Designing a minibinder against a DUF1643 domain-containing protein

The chemical problem at this site is how to grip a surface that mixes small nonpolar residues and aromatic rings with polar side chains and exposed loop backbone. A binder has to cover the greasy parts closely without leaving polar groups short of hydrogen-bond partners. The target is a DUF1643 domain-containing protein from Microbacteriaceae, possibly just one domain of it, and the binder is a helical minibinder of 77 residues. All structures and binding effects here are computed, and none has been measured.

Target sequence: MTEFITATADIRGDYRYSLTRVWDETLPKLTYILLNPSTADATKLDNTLKQCVKISKFNGFGGLLILNLYAYRATEPKVMKAAADPIGPENDQFLAAATGTIVGGWGNNADFARANFVRSMHPNMKALKINGTGHPKHPLYVSETTRLIDWLPRP

Starting binder: QTLEERVMYNLAAELQAHRDKAVAKGVDPNKITYSLEDIAEIKKQTRKRLEKEGPYDEKKADEILQRWADIRLKLQQ

Folding the sequences together gives this model.
Amino acid sequence: MTEFITATADIRGDYRYSLTRVWDETLPKLTYILLNPSTADATKLDNTLKQCVKISKFNGFGGLLILNLYAYRATEPKVMKAAADPIGPENDQFLAAATGTIVGGWGNNADFARANFVRSMHPNMKALKINGTGHPKHPLYVSETTRLIDWLPRP
Amino acid sequence: QTLEERVMYNLAAELQAHRDKAVAKGVDPNKITYSLEDIAEIKKQTRKRLEKEGPYDEKKADEILQRWADIRLKLQQ
Repeated sequence: MTEFITATADIRGDYRYSLTRVWDETLPKLTYILLNPSTADATKLDNTLKQCVKISKFNGFGGLLILNLYAYRATEPKVMKAAADPIGPENDQFLAAATGTIVGGWGNNADFARANFVRSMHPNMKALKINGTGHPKHPLYVSETTRLIDWLPRP
Repeated sequence: QTLEERVMYNLAAELQAHRDKAVAKGVDPNKITYSLEDIAEIKKQTRKRLEKEGPYDEKKADEILQRWADIRLKLQQ
């Protein structure tokens, strides 16, 4: 089991804007941009977070930051999309604040307009795999030994 | 186009300019950081872009930029 030096989340009402885990301060963090948050928080791990930790370690990172296209917390995409404001009033500022290595993994349920806007913020964003739809595959659906790839063509 | 969209598109452009300058000086793109001076300059240049596009709510734009700056500083600890 991974021991974390840092385990934080920025949750404000129905929104989780960020989630951070650090296990090795000598190595950089890997930023994931996923679809929307589910149940993980400062203390609780969900299956997505567990998989992201494994993928991050395999790719040589010492921590992770999870951001999302939509900050609204829901276990099902349809519930998130039914919210009055699925994105959240502060989410774009969190997305714009990301630096370093960034990997998209929001799956097939994203609107392309939203996904393309976020890709334009981070034109060098990587992926784990690219689905036939053109969206990046979610971390749960790849092997924990998947290498990051360049996402081409760039936006 | 909402003010929030205008601010965020222009901020993204200035962030790319900052990254390009760092890469041109040989900085590893995965190790780029932002000093307080960098953040102030990025905010300043973003406001200049907004001014060139036309009138805007300056106080609201400054609040959006300051929230980005606060978040950026928190994340790079």

In the starting model, the binder's first and third helices lie against the target helix spanning Asp92 to Ala97, with further contacts around target Thr99 and Met121. Each design mutates the running best, which is initially the starting binder.

1. With lysine in place of Tyr9, tyrosine in place of Ala12 and tryptophan in place of Arg19, predicted binding comes out far weaker than for the running best. Originally, these first-helix residues graze target Phe117 and Met121, and Arg19 hydrogen bonds to the Met121 backbone. The mutant has no reliable bound structure. Added bulk could crowd the interface, but the three mutations cannot be judged separately.

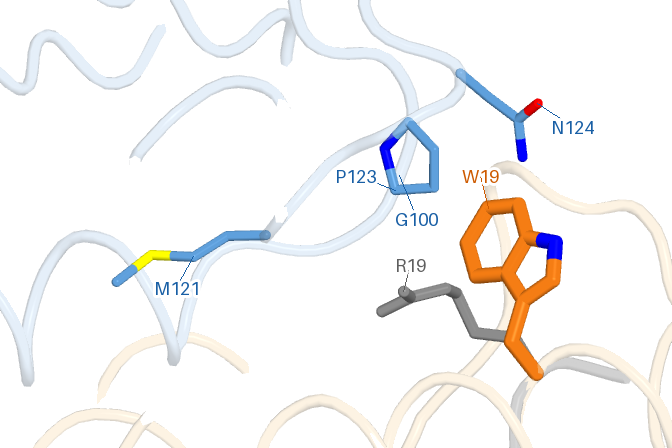
Tryptophan in place of Arg19, overlaid on the earlier pose near target Gly100, Met121, Pro123 and Asn124, with the old side chain gray, the new one orange and target residues blue. The close-ups each come from a single predicted structure, whose polar contacts are dashed; the description keeps to bonds found in a majority of the models.

2. Modeling suggests that, with serine in place of Arg67, the binder gains affinity. Arginine on the third helix rests against target Glu90, whereas serine only brushes Glu90 and Gln93. The contacts do not explain the gain, though a long, flexible side chain may cost more to immobilize here than it returns. Ser67 is carried forward.

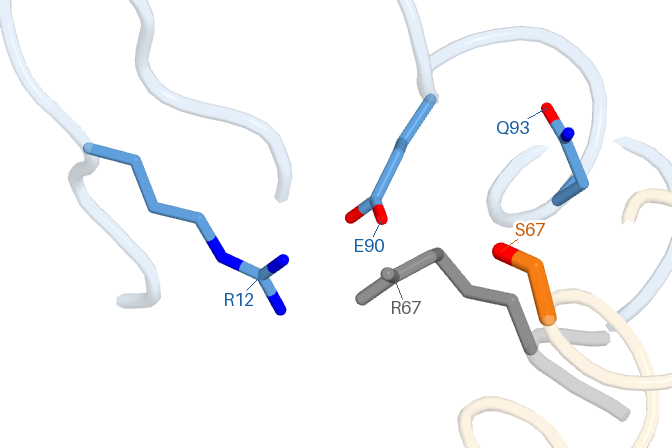
Serine in place of Arg67, with target Arg12, Glu90 and Gln93.

3. In this model, methionine in place of Ile71 and arginine in place of both Lys74 and Leu75 appear to leave the binder much worse at binding. On the third helix, Ile71 packs against target Gln93, Phe94 and Ala97, Lys74 forms a salt bridge with Asp10, and Leu75 contacts Leu65 and Ala97. The mutant cannot be placed with confidence. A bulky charge beside that nonpolar patch is a plausible culprit, although it is not tested alone.

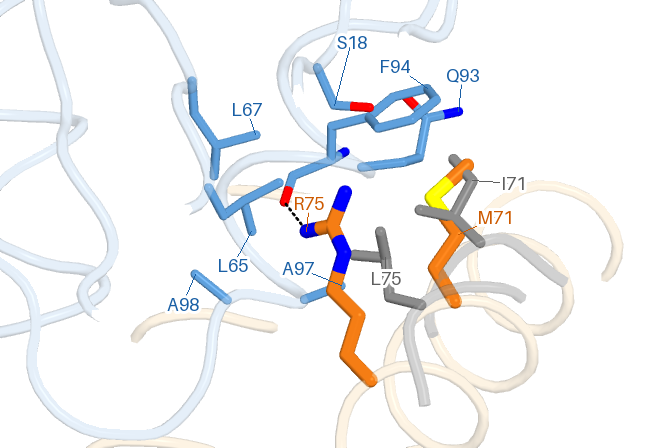
Arginine in place of Leu75 and methionine in place of Ile71, near target Leu65, Gln93, Phe94 and Ala97.

4. Tyrosine in place of Arg72 is predicted to be strongly unfavorable. The arginine hydrogen bonds to target Thr99 and the backbone of Ala97. With tyrosine, the binder shifts and the ring lands on target Phe117 and Ser120. Binder Asn30 also loses its hydrogen bonds to Thr101, and binder Ile64 leaves Gln93. Arginine's reach and hydrogen-bond donors probably help set the binder's position.

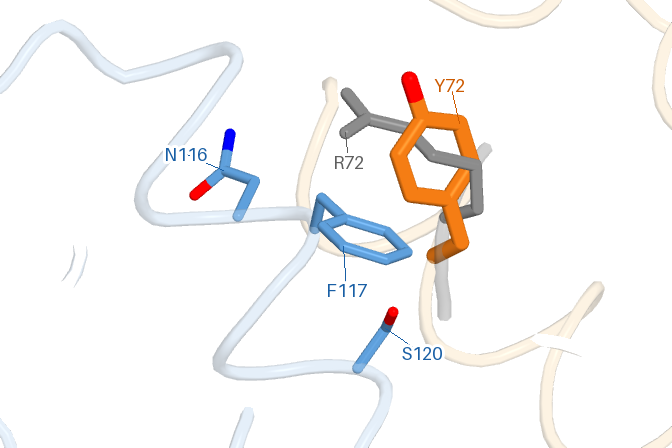
Tyrosine in place of Arg72, with the old binder laid onto the new pose, near target Asn116, Phe117 and Ser120.

5. With isoleucine in place of Leu15, the binder is expected to hold the target much less tightly. Leucine on the first helix packs against target Ala96, and its isomer yields no dependable pose. That contact alone hardly explains so large an effect. Isoleucine branches right next to the backbone, which may disturb the helix or its packing within the binder.

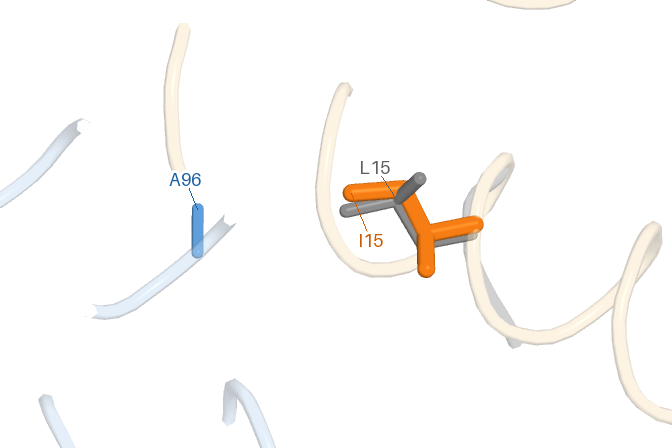
Isoleucine in place of Leu15, overlaid on the earlier pose beside target Ala96.

6. In the presence of asparagine in place of Trp68, modeled binding appears greatly diminished. Tryptophan reaches from the third helix across target Gln93, Ala96 and Ala97, and without it the model finds no convincing complex. Alanines leave room for a broad ring to lie close against a helix, and a small polar amide probably cannot cover that surface.

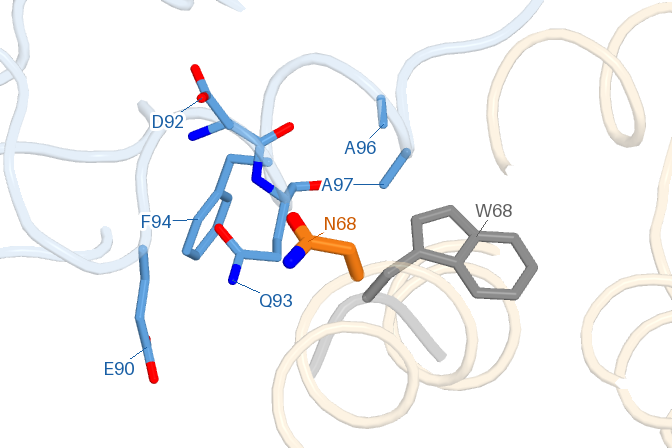
Asparagine in place of Trp68, overlaid on the earlier pose near target Gln93, Ala96 and Ala97.

7. With glutamine in place of Glu5, predicted binding comes out stronger than for the running best. Glutamate, early in the first helix, only skims target Phe117, and glutamine makes no lasting contact, so the contacts offer no explanation. Removing a negative charge near a nonpolar ring may help. Gln5 joins Ser67 in the running best.

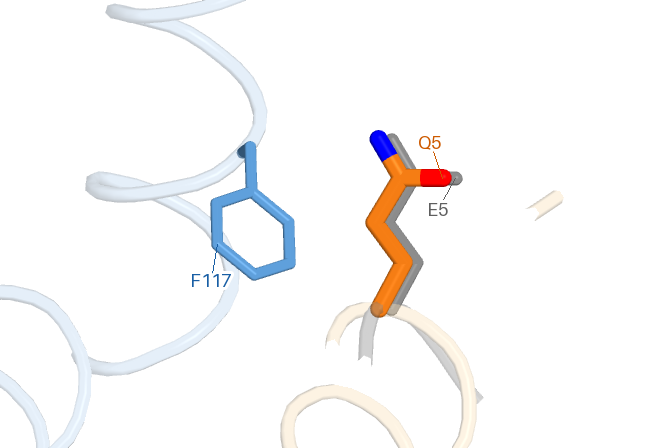
Glutamine in place of Glu5, with target Phe117.

8. Modeling suggests that, with serine in place of Lys74, the binder retains its affinity. The salt bridge to target Asp10 disappears, and serine finds no regular partner. Exposed ion pairs often contribute little because water solvates both charges well, which may be the case here. The running best keeps Lys74.

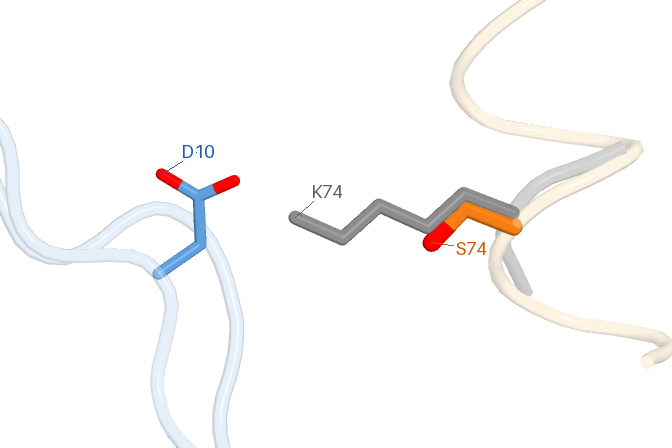
Serine in place of Lys74, with target Asp10.

9. In this model, valine in place of Ala12 appears to leave the binder better at binding. Alanine packs against target Met121 alone, while valine reaches Phe117 as well. A modest increase in nonpolar bulk seems to fill the space between them, outweighing a lost hydrogen bond from binder Asn30 to target Thr101. Val12 is carried forward.

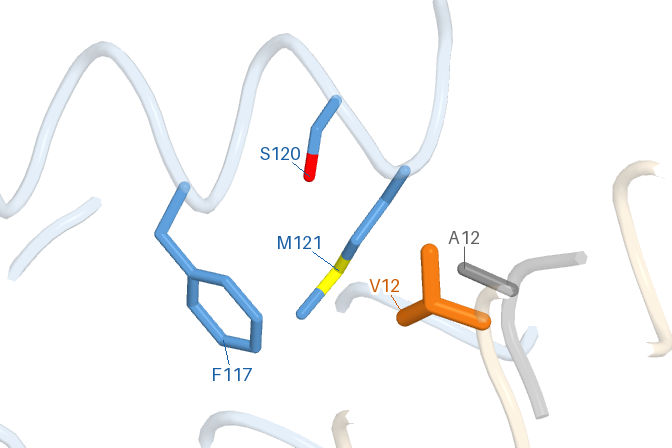
Valine in place of Ala12, with target Phe117, Ser120 and Met121.

10. The combination of glutamate in place of Gln5, tyrosine in place of Arg19 and valine in place of Arg72 is predicted to be strongly unfavorable. No trustworthy pose emerges. The mutations undo an earlier gain and remove the arginines that hydrogen bond to target Met121, Ala97 and Thr99. Design 4 makes the loss of Arg72 a reasonable suspect, but the blame cannot be divided.

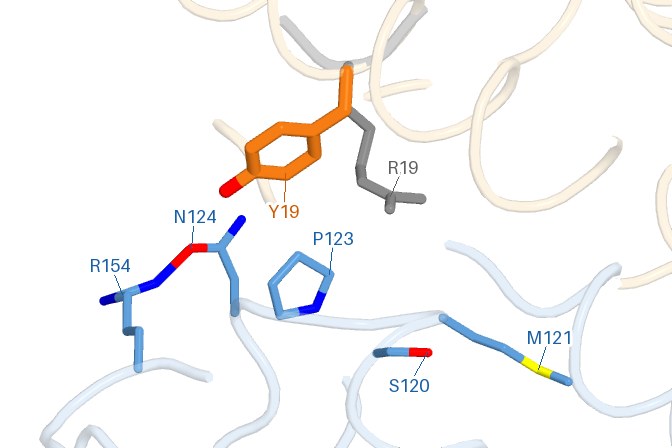
Tyrosine in place of Arg19, overlaid on the earlier pose near target Ser120, Met121, Pro123 and Asn124.

11. With leucine in place of Asn30, the binder is expected to hold the target about as tightly as the running best. Asparagine in this binder loop rests on target Gly100, while leucine lightly touches Gly100 and Thr101. The position seems to offer little nonpolar surface for leucine to bury. Asn30 stays.

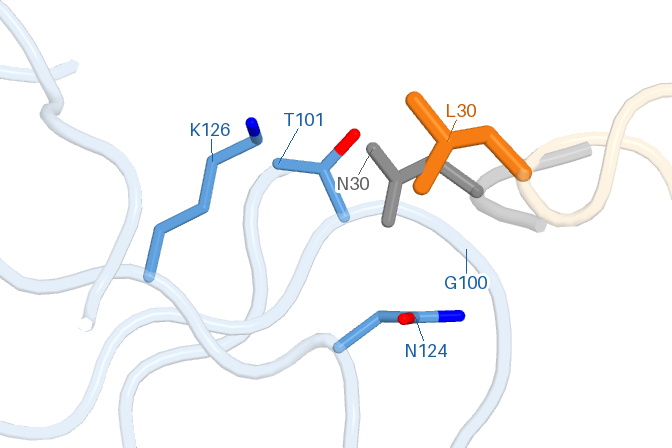
Leucine in place of Asn30, with target Gly100, Thr101, Asn124 and Lys126.

12. In the presence of glutamine in place of Met8, phenylalanine in place of Tyr9 and methionine in place of Leu75, modeled binding appears diminished. Position 8 keeps target Asp92 but loses Gln93, and position 9 loses the packing it now has against Phe117. Methionine at 75 adds Phe94 to Leu65 and Ala97 but lacks leucine's backbone hydrogen bond to target Lys29. The binder's Lys74 salt bridge also goes. Thinner first-helix packing may be responsible, though no mutation is isolated.

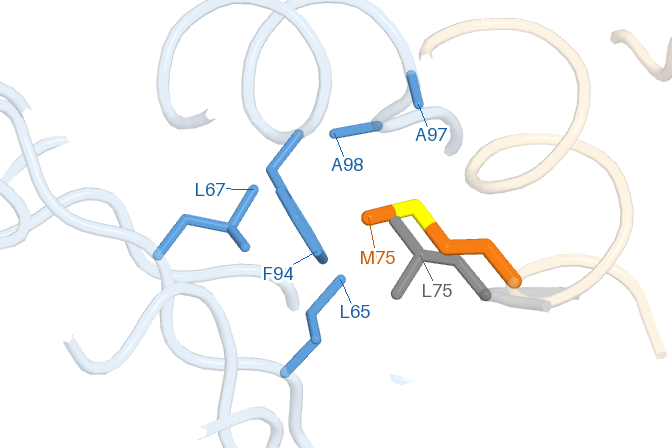
Methionine in place of Leu75, with target Leu65, Leu67, Phe94, Ala97 and Ala98.

13. With lysine in place of Glu37, predicted binding comes out about equal to the running best. Neither side chain, on the second helix, makes sustained contact with the target, which probably explains why reversing the charge matters so little. Glu37 stays.

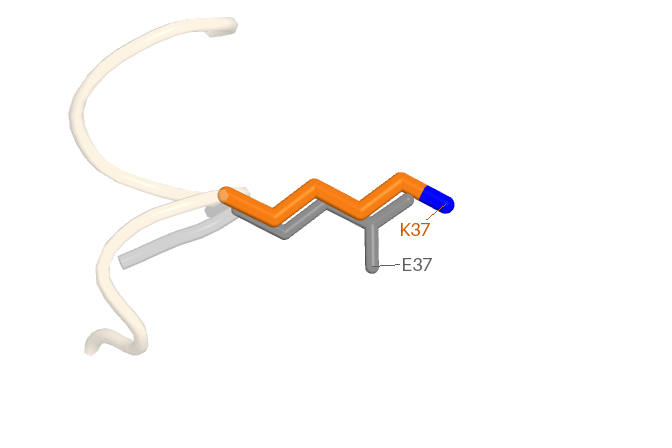
Lysine in place of Glu37, with no target residue close enough to draw.

14. Modeling suggests that, with phenylalanine in place of Trp68, the binder retains its affinity. The smaller ring covers the same target residues, Gln93, Ala96 and Ala97, although binder Ile71 slips off Ala97. Taken with design 6, this suggests that a broad nonpolar face matters more than the indole itself. The running best keeps Trp68.

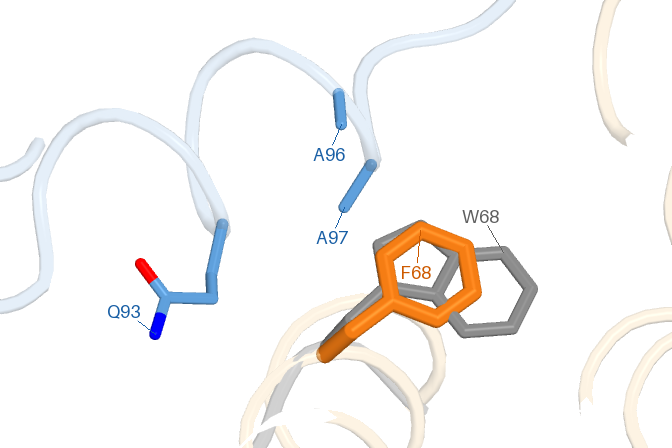
Phenylalanine in place of Trp68, with target Gln93, Ala96 and Ala97.

15. In this model, tyrosine in place of Arg19, aspartate in place of Asn30 and asparagine in place of Leu75 appear to leave the binder better at binding. Position 19 trades its hydrogen bond to the target Met121 backbone for packing on Pro123. Asp30 stays on Gly100 and adds a hydrogen bond to Asn124. Position 75 gives up nonpolar packing and its bond to target Lys29, and instead hydrogen bonds to the Ala97 backbone. Elsewhere, binder Gln16 gains hydrogen bonds to Ser120, and Arg72 to the Ala98 backbone. Meanwhile, binder Leu15 leaves Ala96, Tyr34 leaves Thr99, and Ser67 loses a hydrogen bond it had formed with Glu90. A better polar fit along the target's loops may explain the gain, but the credit belongs to the set, and all three mutations are carried forward.

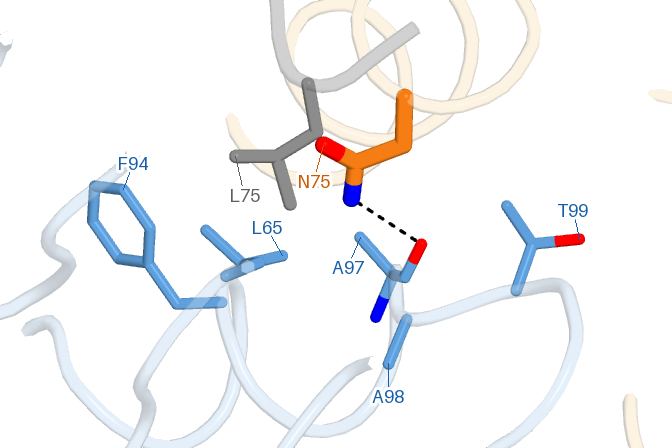
Asparagine in place of Leu75, with target Leu65, Phe94, Ala97, Ala98 and Thr99.

16. Arginine in place of Glu4 is predicted to have essentially no effect. Glutamate has no steady partner, whereas arginine forms a salt bridge with target Asp85, hydrogen bonds to the Gly88 backbone and packs against Pro89. However, binder Arg72 loses its hydrogen bond to Thr99. The new peripheral contacts may be worth little, or may simply offset that loss. Glu4 stays.

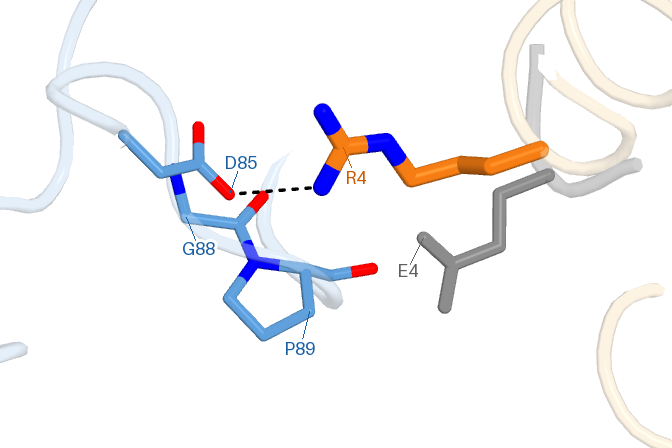
Arginine in place of Glu4, with target Asp85, Gly88 and Pro89.

17. With methionine in place of Tyr19, the binder is expected to hold the target about as tightly as the running best. Both side chains pack against target Pro123, so an aromatic ring seems unnecessary there. A new backbone hydrogen bond between binder Asp30 and target Gly100 brings no evident benefit. Tyr19 stays.

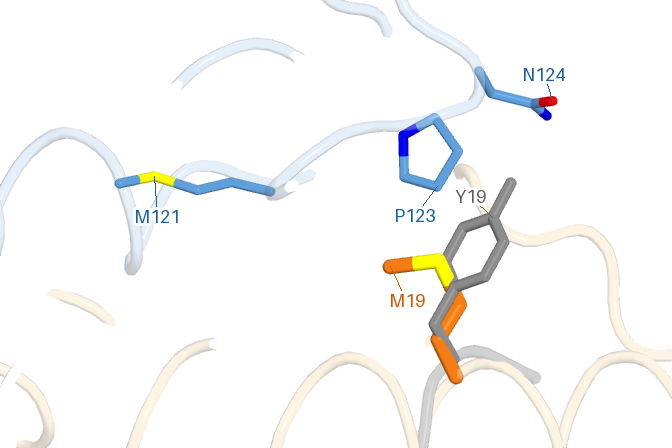
Methionine in place of Tyr19, with target Met121, Pro123 and Asn124.

18. In the presence of valine in place of Ile64, modeled binding appears unaffected. Both branched side chains reach from the third helix to target Gln93, so isoleucine's extra carbon seems dispensable. Ile64 stays.

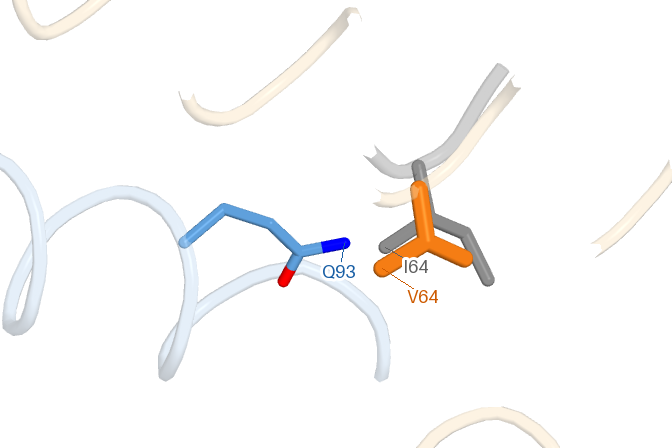
Valine in place of Ile64, with target Gln93.

The best design overall is design 15, which carries Gln5, Val12, Tyr19, Asp30, Ser67 and Asn75. It is predicted to bind far better than the starting binder, and its interface is modeled with confidence.

Final binder: QTLEQRVMYNLVAELQAHYDKAVAKGVDPDKITYSLEDIAEIKKQTRKRLEKEGPYDEKKADEILQSWADIRLKNQQ

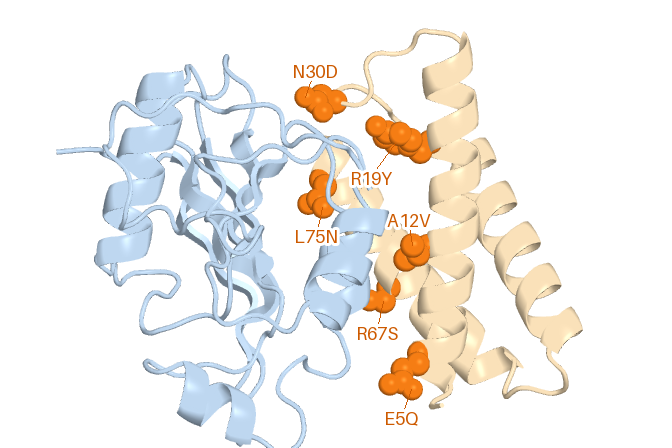
The whole final complex, with the target pale blue, the binder pale orange and side chains that differ from the start shown as orange spheres.

The predictions favor nonpolar coverage of the target helix from Asp92 to Ala97. That means an aromatic ring at binder position 68, either tryptophan or phenylalanine, and isoleucine or valine at 64. Binder Met8 and Ile71 complete this surface, though neither is tested alone. Against target Phe117 and Met121, valine is favored over alanine at binder position 12, and tyrosine or methionine at 19 can cover target Pro123.

Around that packing, the predictions favor hydrogen-bond partners for the target's polar edges. The best-supported is binder Arg72, which engages target Ala97 to Thr99. The best design also pairs binder Asn75 with the Ala97 backbone, Gln16 with Ser120, Asp30 with Asn124, and the Ile32 backbone with Thr99, although their separate values are unknown. Uncharged glutamine at binder position 5 and small serine at 67 are preferred to the original charged residues.

The predictions argue against replacing binder Arg72 with tyrosine, putting a small polar residue at 68, or swapping Leu15 for isoleucine. Peripheral salt bridges, from binder position 4 or 74, show no net predicted benefit.